# Antibody Fv designs against an ascorbate-specific EIIA protein

The target was the EIIA component of an ascorbate-specific phosphotransferase system (PTS) from Bacillales, possibly a single domain of it.

Target sequence: MFLSRLTKELVQFEEKIDSWEQAIELASNPLLENGSIKESYVKAMIENVKNFGPYIVLMPQVAMPHARPEDGVEKTGISLLVVKEKVLFETDKSANLFLVLAAEDATNHLTLLQEISDFLSIEENIETLLNATNYEEFLNNLRGK

Starting Fv: VH: EVQLVQSGAEVKKPGESLKISCKGSGYPPGIYFLHWVRQAPGQRLEWMGSILSFPGAPAYNQKFKDRFVFSLDTSVSTAYLQISSLKAEDTAVYYCARTMLINKDYWGQGTTVTVSS VL: DIQMTQSPSSVSASVGDRVTITCSASQGDIYKVNWYQQKPGKAPKLLIYHDSRLLSGVPSRFSGSGSGTDFTLTISSLQPEDFATYYCQYRDVDFFTFGGGTKLEIK

The two are predicted to dock like this:
Amino acid sequence: MFLSRLTKELVQFEEKIDSWEQAIELASNPLLENGSIKESYVKAMIENVKNFGPYIVLMPQVAMPHARPEDGVEKTGISLLVVKEKVLFETDKSANLFLVLAAEDATNHLTLLQEISDFLSIEENIETLLNATNYEEFLNNLRGK
Amino acid sequence: EVQLVQSGAEVKKPGESLKISCKGSGYPPGIYFLHWVRQAPGQRLEWMGSILSFPGAPAYNQKFKDRFVFSLDTSVSTAYLQISSLKAEDTAVYYCARTMLINKDYWGQGTTVTVSS
Amino acid sequence: DIQMTQSPSSVSASVGDRVTITCSASQGDIYKVNWYQQKPGKAPKLLIYHDSRLLSGVPSRFSGSGSGTDFTLTISSLQPEDFATYYCQYRDVDFFTFGGGTKLEIK
């Protein structure tokens, strides 16, 4: 289950973030701090959104920032930022959840991609994440999942 | 904005080979699957297989593992489908499609292949 | 491997009619069924993902539902632009499998 990868230091909760750039930067910080990614990876994710629009918005309320492994992935990791007030992109897109994905080799991590896809396919799971305001609520809300 | 543009129609004889290109533009680099789907005239859509953008490893539907080769050049955002020893039953429209995880996919316009003696 | 059995193979209907198309999957995996519309000479277009979620810009007359191995696409009031072939699809991250298709023709 990919949720077991989201330890306390990898999950963050905020009321409001001023911009989508800042949301990506903040969401990425735990992966920078634990050495999973380089600063070049964060820069690549932001530049990709600037150049190609908010492709990272997978569905209403959910963004999955990511870039190429060669842009700066050292080891596979994920992090989650939950923002109570939606964060606006320059289009009609917005997100409350920022799930940063760093994958060093997607072939070896196909199970992780399948688990993320399966979790996000269930609308109740997304609502459960949105309702958490701290890590303890996050864990408690997800126990029956 | 986001486009997958495939190479033009092909008319071939049995036993010949061909290579279809699928060039992407307007979408970011990253982890994605590039799929090939064929549709014979009047028939259902048939998934042929996929190739993962990193490290470029193909996976084939068992039906298509012998004469069909997928490749991907991420430096120019172009996928290729190579078909060898063409048969009349290979007459179809061949589509490329890009997916990541959910909800959004992009399809090429299709490449019509006609194999006749 | 997963198989998708789609029915009916064709439907003849009038503008304003309600149409229901069904798919049965050989294995029950929740939230992995998509629905596509394909017009002649065009690539398939995604309408519904995760069994029932409408893609942005798809008219609300389209709806999807599913339970266990049985999945349904419903068009509540047909419009002229809805006459096309519809496919269900089982989708995982690395592969997908299409149903046989349902051709929706104007009566």
């Amino acid at each position: 289950m990919f949720l077991s990868r989201l330890t306390k230091e990898l999950v963050q909760f905020e009321e409001k973030i001023d911009s989508w750039e800042q949301a990506i930067e903040l969401a990425s910080n735990p992966l920078l701090e634990n050495g999973s990614i380089k600063e070049s990876y964060v820069k690549a994710m932001i530049e990709n959104v600037k150049n190609f629009g908010p492709y990272i918005v997978l569905m209403p309320q959910v963004a999955m920032p990511h870039a190429r492994p060669e842009d700066g992935v050292e080891k596979t990791g994920i992090s989650l930022l939950v923002v109570k007030e939606k964060v606006l992109f320059e289009t009609d897109k917005s997100a409350n959840l920022f799930l940063v994905l760093a994958a060093e080799d997607a072939t070896n991590h196909l199970t992780l991609l399948q688990e993320i896809s399966d979790f996000l396919s269930i609308e109740e799971n997304i609502e459960t994440l949105l309702n958490a305001t701290n890590y303890e609520e996050f864990l408690n809300n997800l126990r029956g999942k | 904005e986001v486009q997958l543009v495939q190479s033009g129609a092909e008319v071939k004889k049995p036993g010949e080979s061909l290579k279809i290109s699928c060039k992407g533009s307007g979408y970011p680099p990253g982890i994605y699957f590039l799929h090939w789907v064929r549709q014979a005239p009047g028939q259902r859509l048939e998934w042929m297989g996929s190739i993962l953008s990193f490290p470029g490893a193909p996976a084939y539907n068992q039906k298509f593992k012998d004469r069909f080769v997928f490749s991907l050049d991420t430096s120019v955002s172009t996928a290729y489908l190579q078909i060898s020893s063409l048969k009349a039953e290979d007459t179809a429209v061949y589509y490329c499609a890009r997916t990541m995880l959910i909800n959004k996919d992009y399809w090429g316009q299709g490449t019509t292949v006609t194999v006749s003696s | 491997d997963i198989q998708m059995t789609q029915s009916p193979s064709s439907v003849s209907a009038s503008v304003g009619d309600r149409v229901t198309i069904t798919c049965s999957a050989s294995q029950g995996d929740i939230y992995k069924v998509n629905w596509y519309q394909q017009k002649p000479g065009k690539a398939p277009k995604l309408l519904i993902y995760h069994d029932s979620r409408l893609l942005s810009g798809v008219p609300s007359r389209f709806s999807g539902s599913g339970s266990g191995t049985d999945f349904t696409l419903t068009i509540s009031s047909l419009q002229p632009e809805d006459f096309a072939t519809y496919y269900c699809q089982y989708r995982d991250v690395d592969f997908f499998t299409f149903g046989g298709g349902t051709k929706l023709e104007i009566k």

The site combined a helical stretch of the target, including L110, L113, Q114 and D118, with a neighbouring surface bearing F52, Y55, M64 and R68. Antibody numbering is sequential along each chain. Residues marked heavy or light belong to the binder, and the parent sequence means the best design so far. All structures and binding outcomes were computed, not measured.

## Mutant 1

Heavy L101M + light Y31H + light V93L had essentially no effect on predicted binding. In CDR-H3, heavy M101 kept the leucine's contacts with target M64 and L113 and added I116 and S117. In CDR-L3, light L93 spread from target Q114 to L110, L113 and S117, while light position 31 lost a faint contact with S121. The broader packing brought no net gain, and the parent stayed.

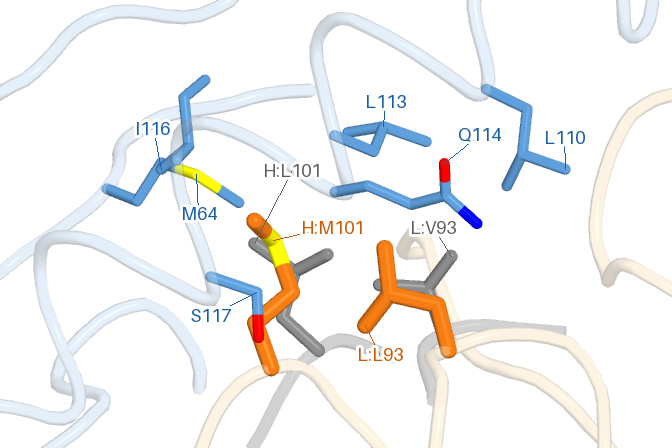
Heavy L101M and light V93L near target M64, L113, Q114 and S117, with old side chains gray, new ones orange and target residues blue. Only one of the repeated predictions is pictured each time, with dashes for its possible hydrogen bonds; the text goes by what most predictions agree on, which may be fewer bonds.

## Mutant 2

Following heavy F33Y + heavy I102F + light K32R, the complex showed impaired predicted binding. In the parent, heavy F33 (CDR-H1) lay against target L110, heavy I102 (CDR-H3) against M59 and L120, and light K32 (CDR-L1) formed a salt bridge with D118. All three replacements were larger, but the mutant could not be placed reliably, leaving the cause open.

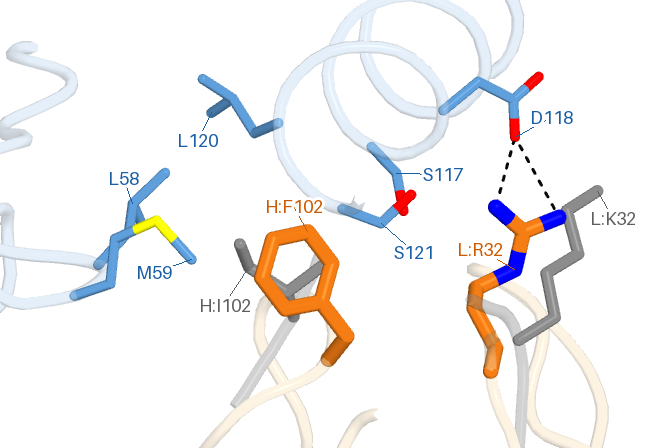
Heavy I102F and light K32R near target M59, D118 and L120.

## Mutant 3

With light H50D + light V93Q in place, the binder was predicted to bind much worse. Light H50 (CDR-L2) had rested on target S121, and light V93 on Q114. No dependable pose emerged, though an aspartate near the acidic target D118 and E123 may have been repelled.

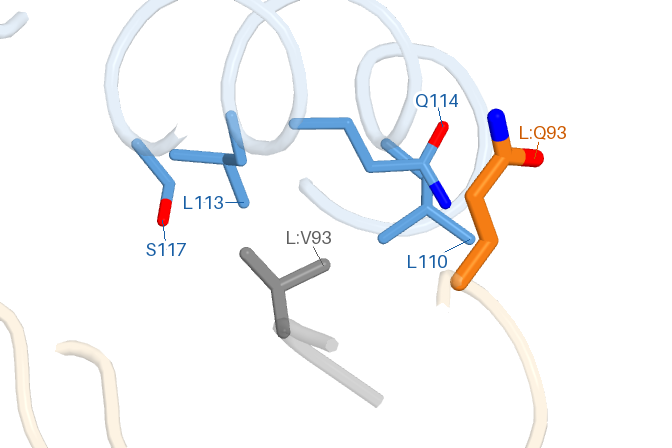
Light V93Q laid onto the parent's pose, near target L110, L113, Q114 and S117.

## Mutant 4

Carrying heavy G26Y + heavy P28Y + light H50Q, the binder formed a far stronger predicted interaction than the parent sequence. In CDR-H1, heavy Y28 packed on target Y55, whereas the proline had touched both F52 and Y55. Heavy Y27 now covered F52 and heavy P29 reached Y55, although heavy Y26 made no lasting contact. Light Q50 traded packing on target S121 for a hydrogen bond to D118. Either the aromatic cluster or that bond could have helped, and all three changes were carried forward.

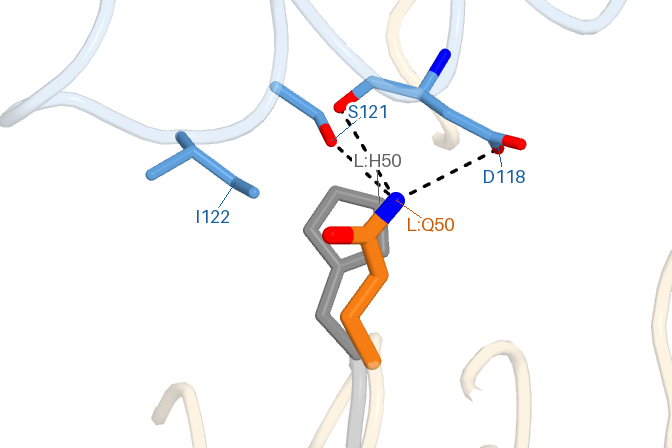
Light H50Q near target D118, S121 and I122, with the parent laid onto the new pose.

## Mutant 5

Heavy P29M + heavy L52M + light D94F gave a much worse binder in the prediction. Heavy M29 kept target F52 and Y55 and added N48, and light F94 (CDR-L3) settled more firmly on L110. Heavy M52 (CDR-H2) gave up the leucine's packing on target A106 and only brushed H109, L110 and L113. These contacts hardly explained so large a drop; removing the proline may have loosened CDR-H1.

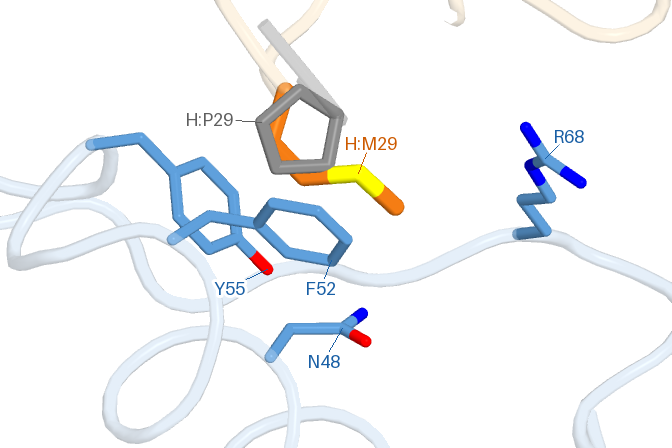
Heavy P29M near target N48, F52, Y55 and R68.

## Mutant 6

Relative to the parent sequence, heavy Y27R + light Y90W made the predicted interaction neither stronger nor weaker. The arginine packed on target F52 as the tyrosine had, suggesting that a ring was not essential there. Light position 90 (CDR-L3) stayed clear of the target with either side chain. The parent was retained.

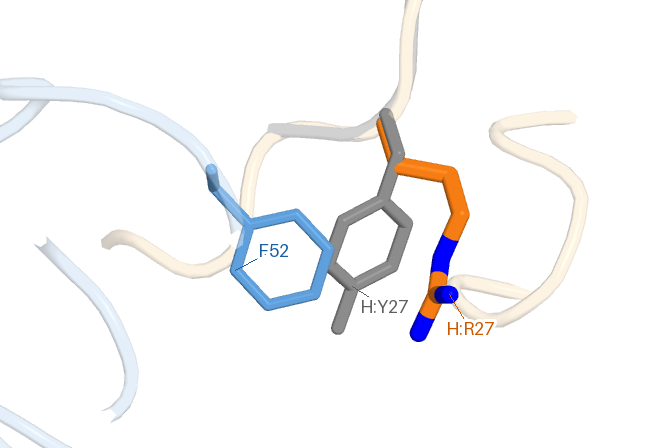
Heavy Y27R beside target F52.

## Mutant 7

Heavy P55F + light Q50H improved predicted binding. In CDR-H2, the proline had packed only on target D105, whereas heavy F55 also covered P69, A106 and H109. Its neighbour, heavy F54, gained a backbone hydrogen bond to R68. The restored light H50 exchanged the bond to target D118 for one to S121 and packed on I122.

Heavy F33 and M100 reached target L113, while heavy L101 lost its contacts with M64, L113 and S117. The broad phenylalanine ring plausibly helped, though it was not tested alone. This mutant became the parent sequence.

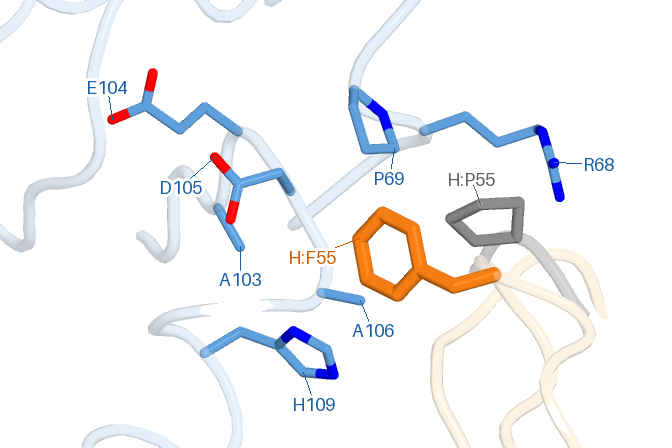
Heavy P55F near target P69, D105, A106 and H109.

## Mutant 8

Following heavy Y27F + heavy P29I + light D92H, the complex showed weaker predicted binding. Heavy F27 came away from target F52, and heavy I29 kept F52 and Y55 but lost N48. In CDR-L3, light H92 preserved the aspartate's hydrogen bond and packing with target Q114. The lost contacts pointed to CDR-H1 as the likelier cause.

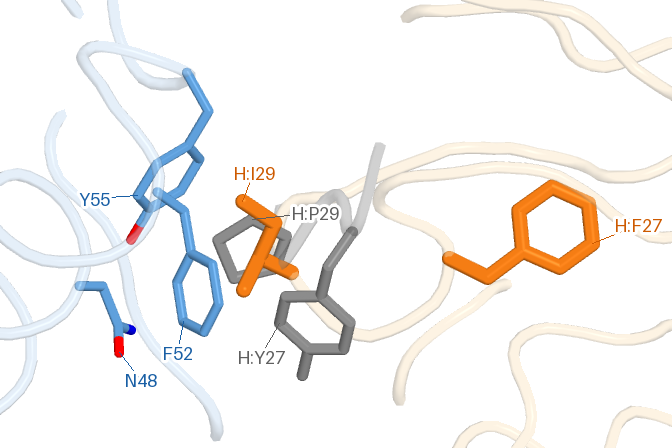
Heavy P29I and Y27F near target N48, F52 and Y55.

## Mutant 9

With heavy I31G + heavy I102L + light K32Q in place, the binder was expected to bind far worse. In the parent, heavy I31 (CDR-H1) packed on target H66 and L113, heavy I102 made a backbone hydrogen bond to S117, and light K32 paired with D118. Glycine removed a packing side chain and glutamine removed a charge. Either could have mattered, but the mutant's pose was too uncertain to tell.

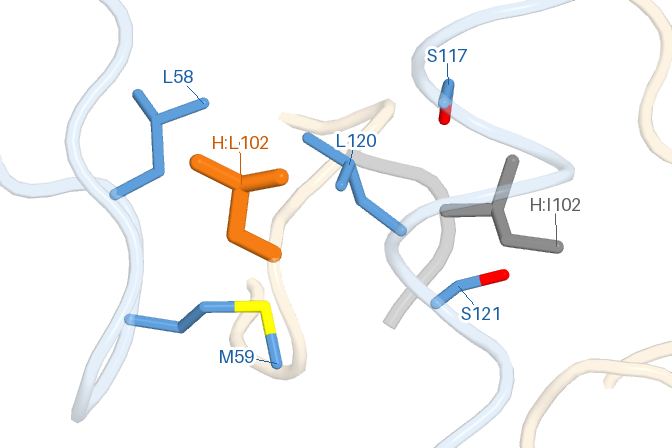
Heavy I102L laid onto the parent's pose, near target L58, M59, S117 and L120.

## Mutant 10

Carrying heavy P29I + heavy S53W + light K32L, the binder made a much weaker predicted interaction than the parent sequence. Light L32 lay on target Q114 and could not replace the salt bridge to D118. Heavy I29 again lost target N48, and heavy W53 (CDR-H2) found no stable partner where serine had grazed R68. Heavy F33 also slipped off L113, so several losses probably contributed.

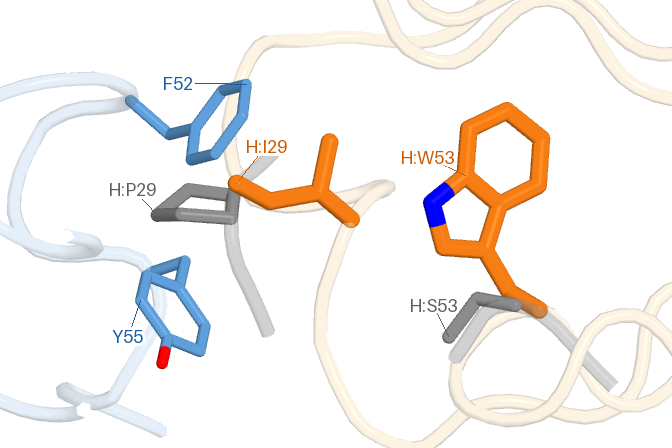
Heavy P29I and S53W near target F52 and Y55, with the parent laid onto the new pose.

## Mutant 11

Heavy I31R + light D92T produced a far poorer predicted binder. Heavy R31 kept the contacts with target H66 and L113, reached target L101 and hydrogen-bonded to H109. However, heavy F54 left target P69, and light T92 lost the hydrogen bond to Q114. Placing a charge among largely nonpolar side chains may have cost more than the added contacts returned.

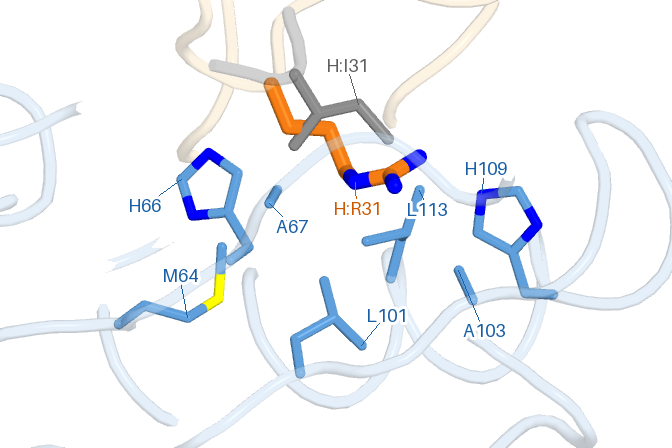
Heavy I31R near target H66, L101, H109 and L113.

## Mutant 12

Relative to the parent sequence, heavy Y28A + heavy F33L + heavy F55D made the predicted interaction much weaker. Heavy A28 lost both the packing on target Y55 and the tyrosine's hydrogen bond to its backbone. Heavy L33 left L113 and only skimmed L110. Heavy D55 made glancing contacts where phenylalanine had covered P69, D105, A106 and H109, and it put an acid near target E104 and D105. With three rings removed together, their shares could not be separated.

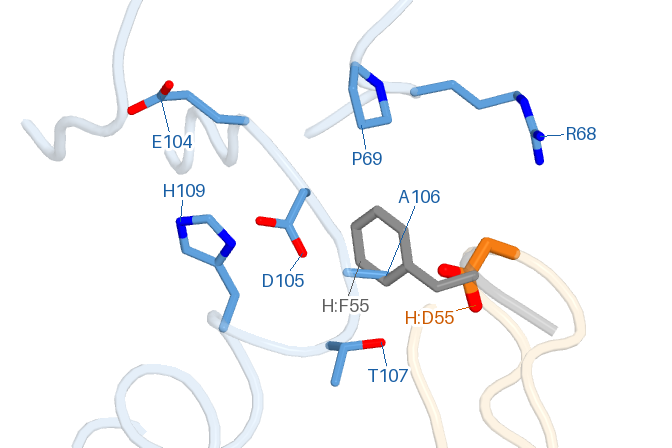
Heavy F55D near target P69, E104, D105, A106 and H109.

## Mutant 13

Heavy Y28T + heavy P29L sharply weakened predicted binding. Heavy T28 lost its hold on target Y55, although heavy Y27 moved onto P54 and Y55. Heavy L29 kept the proline's partners, yet heavy I31 and F33 left target L113 and heavy F54 left P69. This suggested that the tyrosine and proline together helped seat the heavy-chain loops.

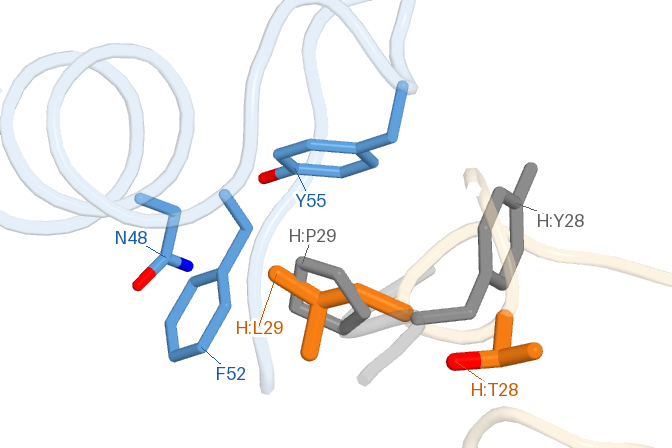
Heavy P29L and Y28T near target N48, F52 and Y55.

## Mutant 14

Following heavy L52D + light K32R + light D92T, the complex showed improved predicted binding. Light R32 kept the salt bridge to target D118 and also packed on Q114, which light T92 now scarcely reached. Heavy D52 gave up the leucine's packing on target H109. Heavy S53 gained a backbone hydrogen bond to R68 and heavy L101 regained M64 and L113, while heavy I102 lost its bond to S117.

Both light-chain changes had appeared in poorer mutants, so their value may have depended on the accompanying changes. All three were carried forward.

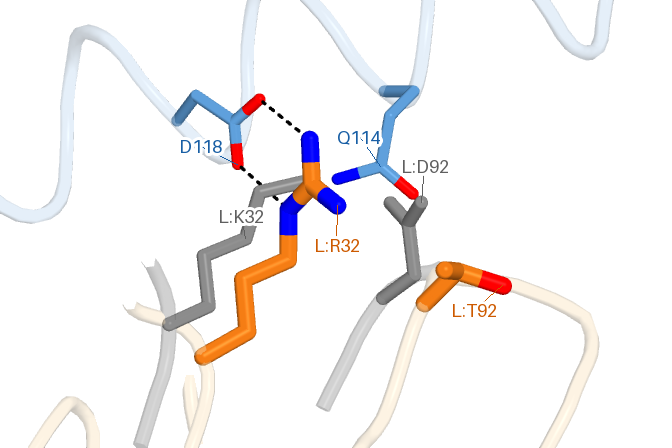
Light K32R and D92T beside target Q114 and D118.

## Mutant 15

With heavy S53F + heavy F54Q + heavy L101W in place, the binder was predicted to bind far worse. Heavy F53 lost the backbone hydrogen bond to target R68. Heavy Q54 bonded to H109 but no longer packed on H66, A67 or R68. Heavy W101 kept the leucine's contacts and added target L58, while heavy P29 left N48 and F52 and heavy I31 lost its bond to H66. Weaker contact with the target's H66 loop offered a plausible explanation.

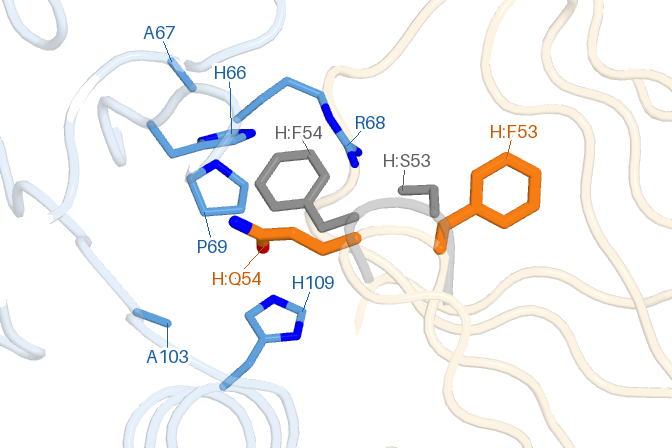
Heavy F54Q and S53F near target H66, R68, P69 and H109.

## Mutant 16

Carrying heavy G30D + heavy F33Y, the binder formed a weaker predicted interaction than the parent sequence. Heavy D30 packed on target Y55, which the glycine had only brushed, while heavy Y28 shifted from Y55 to R68 and heavy Y27 left F52. Heavy Y33 kept target L110 but lost L113. The aspartate may have rearranged CDR-H1, and the added hydroxyl may have suited the leucine surface poorly.

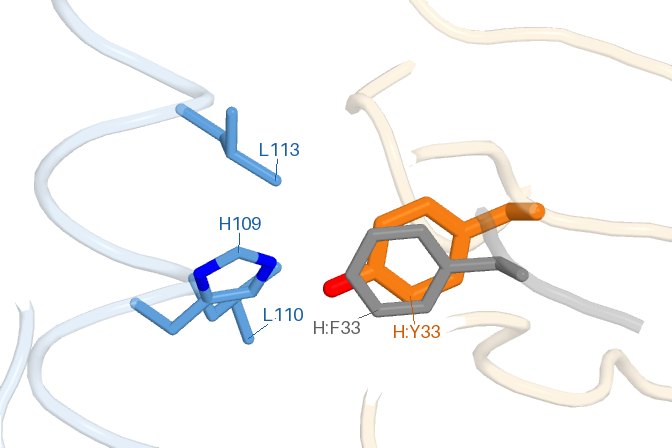
Heavy F33Y near target H109, L110 and L113.

## Mutant 17

Heavy F33L + heavy L101F + light R32M gave a much worse binder in the model. Light M32 still touched target D118 but had no charge to pair with it. Heavy L33 lost L113, and heavy F101 moved from M64 and L113 toward L58, I116, S117 and L120. Losing the salt bridge and uncovering target L113 could both have contributed.

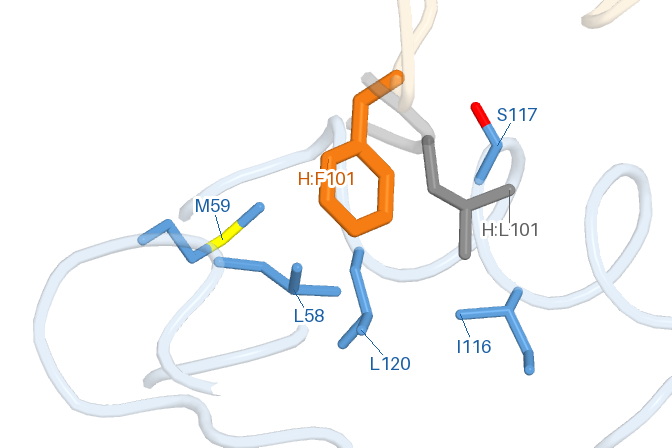
Heavy L101F near target L58, I116, S117 and L120, with the parent laid onto the new pose.

## Final design

Mutant 14 was the best overall, with a confidently modelled interface and far better predicted binding than the start. It carried heavy G26Y + P28Y + L52D + P55F and light K32R + D92T.

Final Fv: VH: EVQLVQSGAEVKKPGESLKISCKGSYYYPGIYFLHWVRQAPGQRLEWMGSIDSFFGAPAYNQKFKDRFVFSLDTSVSTAYLQISSLKAEDTAVYYCARTMLINKDYWGQGTTVTVSS VL: DIQMTQSPSSVSASVGDRVTITCSASQGDIYRVNWYQQKPGKAPKLLIYHDSRLLSGVPSRFSGSGSGTDFTLTISSLQPEDFATYYCQYRTVDFFTFGGGTKLEIK

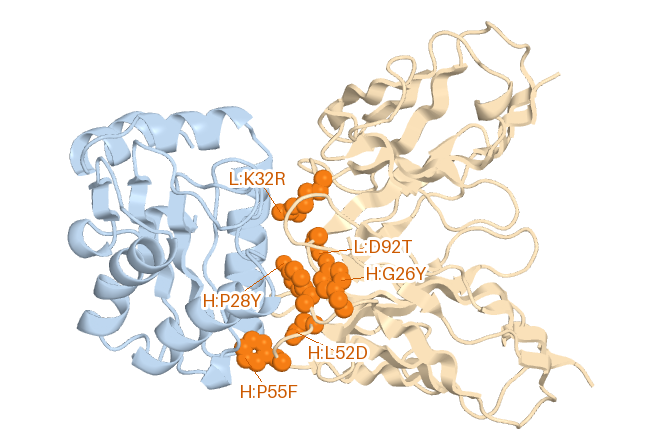
The final complex, with the target pale blue, the binder pale orange and side chains that differ from the start as orange spheres.

## What the predictions favored

Every mutant combined changes, so these preferences were inferred from recurring patterns.

Against target F52 and Y55, the predictions favored tyrosine at heavy 28 followed by proline at heavy 29. Around target H66 to P69 and A106 to H109, they favored isoleucine at heavy 31, a small serine at heavy 53 and phenylalanines at heavy 54 and 55. The nonpolar surface of target L58, M59, M64, L110 and L113 suited phenylalanine at heavy 33, leucine or methionine at heavy 101, and isoleucine at heavy 102. Target D118 called for lysine or arginine at light 32, with neutral, polar histidine or glutamine nearby at light 50.

The predictions argued against removing that positive charge, replacing heavy P29 or F33, or trimming the rings at heavy 28, 54 and 55. Bulky aromatics at heavy 53, 101 or 102, arginine at heavy 31 and aspartate at light 50 also appeared only in poorer mutants. Extra contacts at one position were a weak guide, especially when neighbouring loops lost theirs.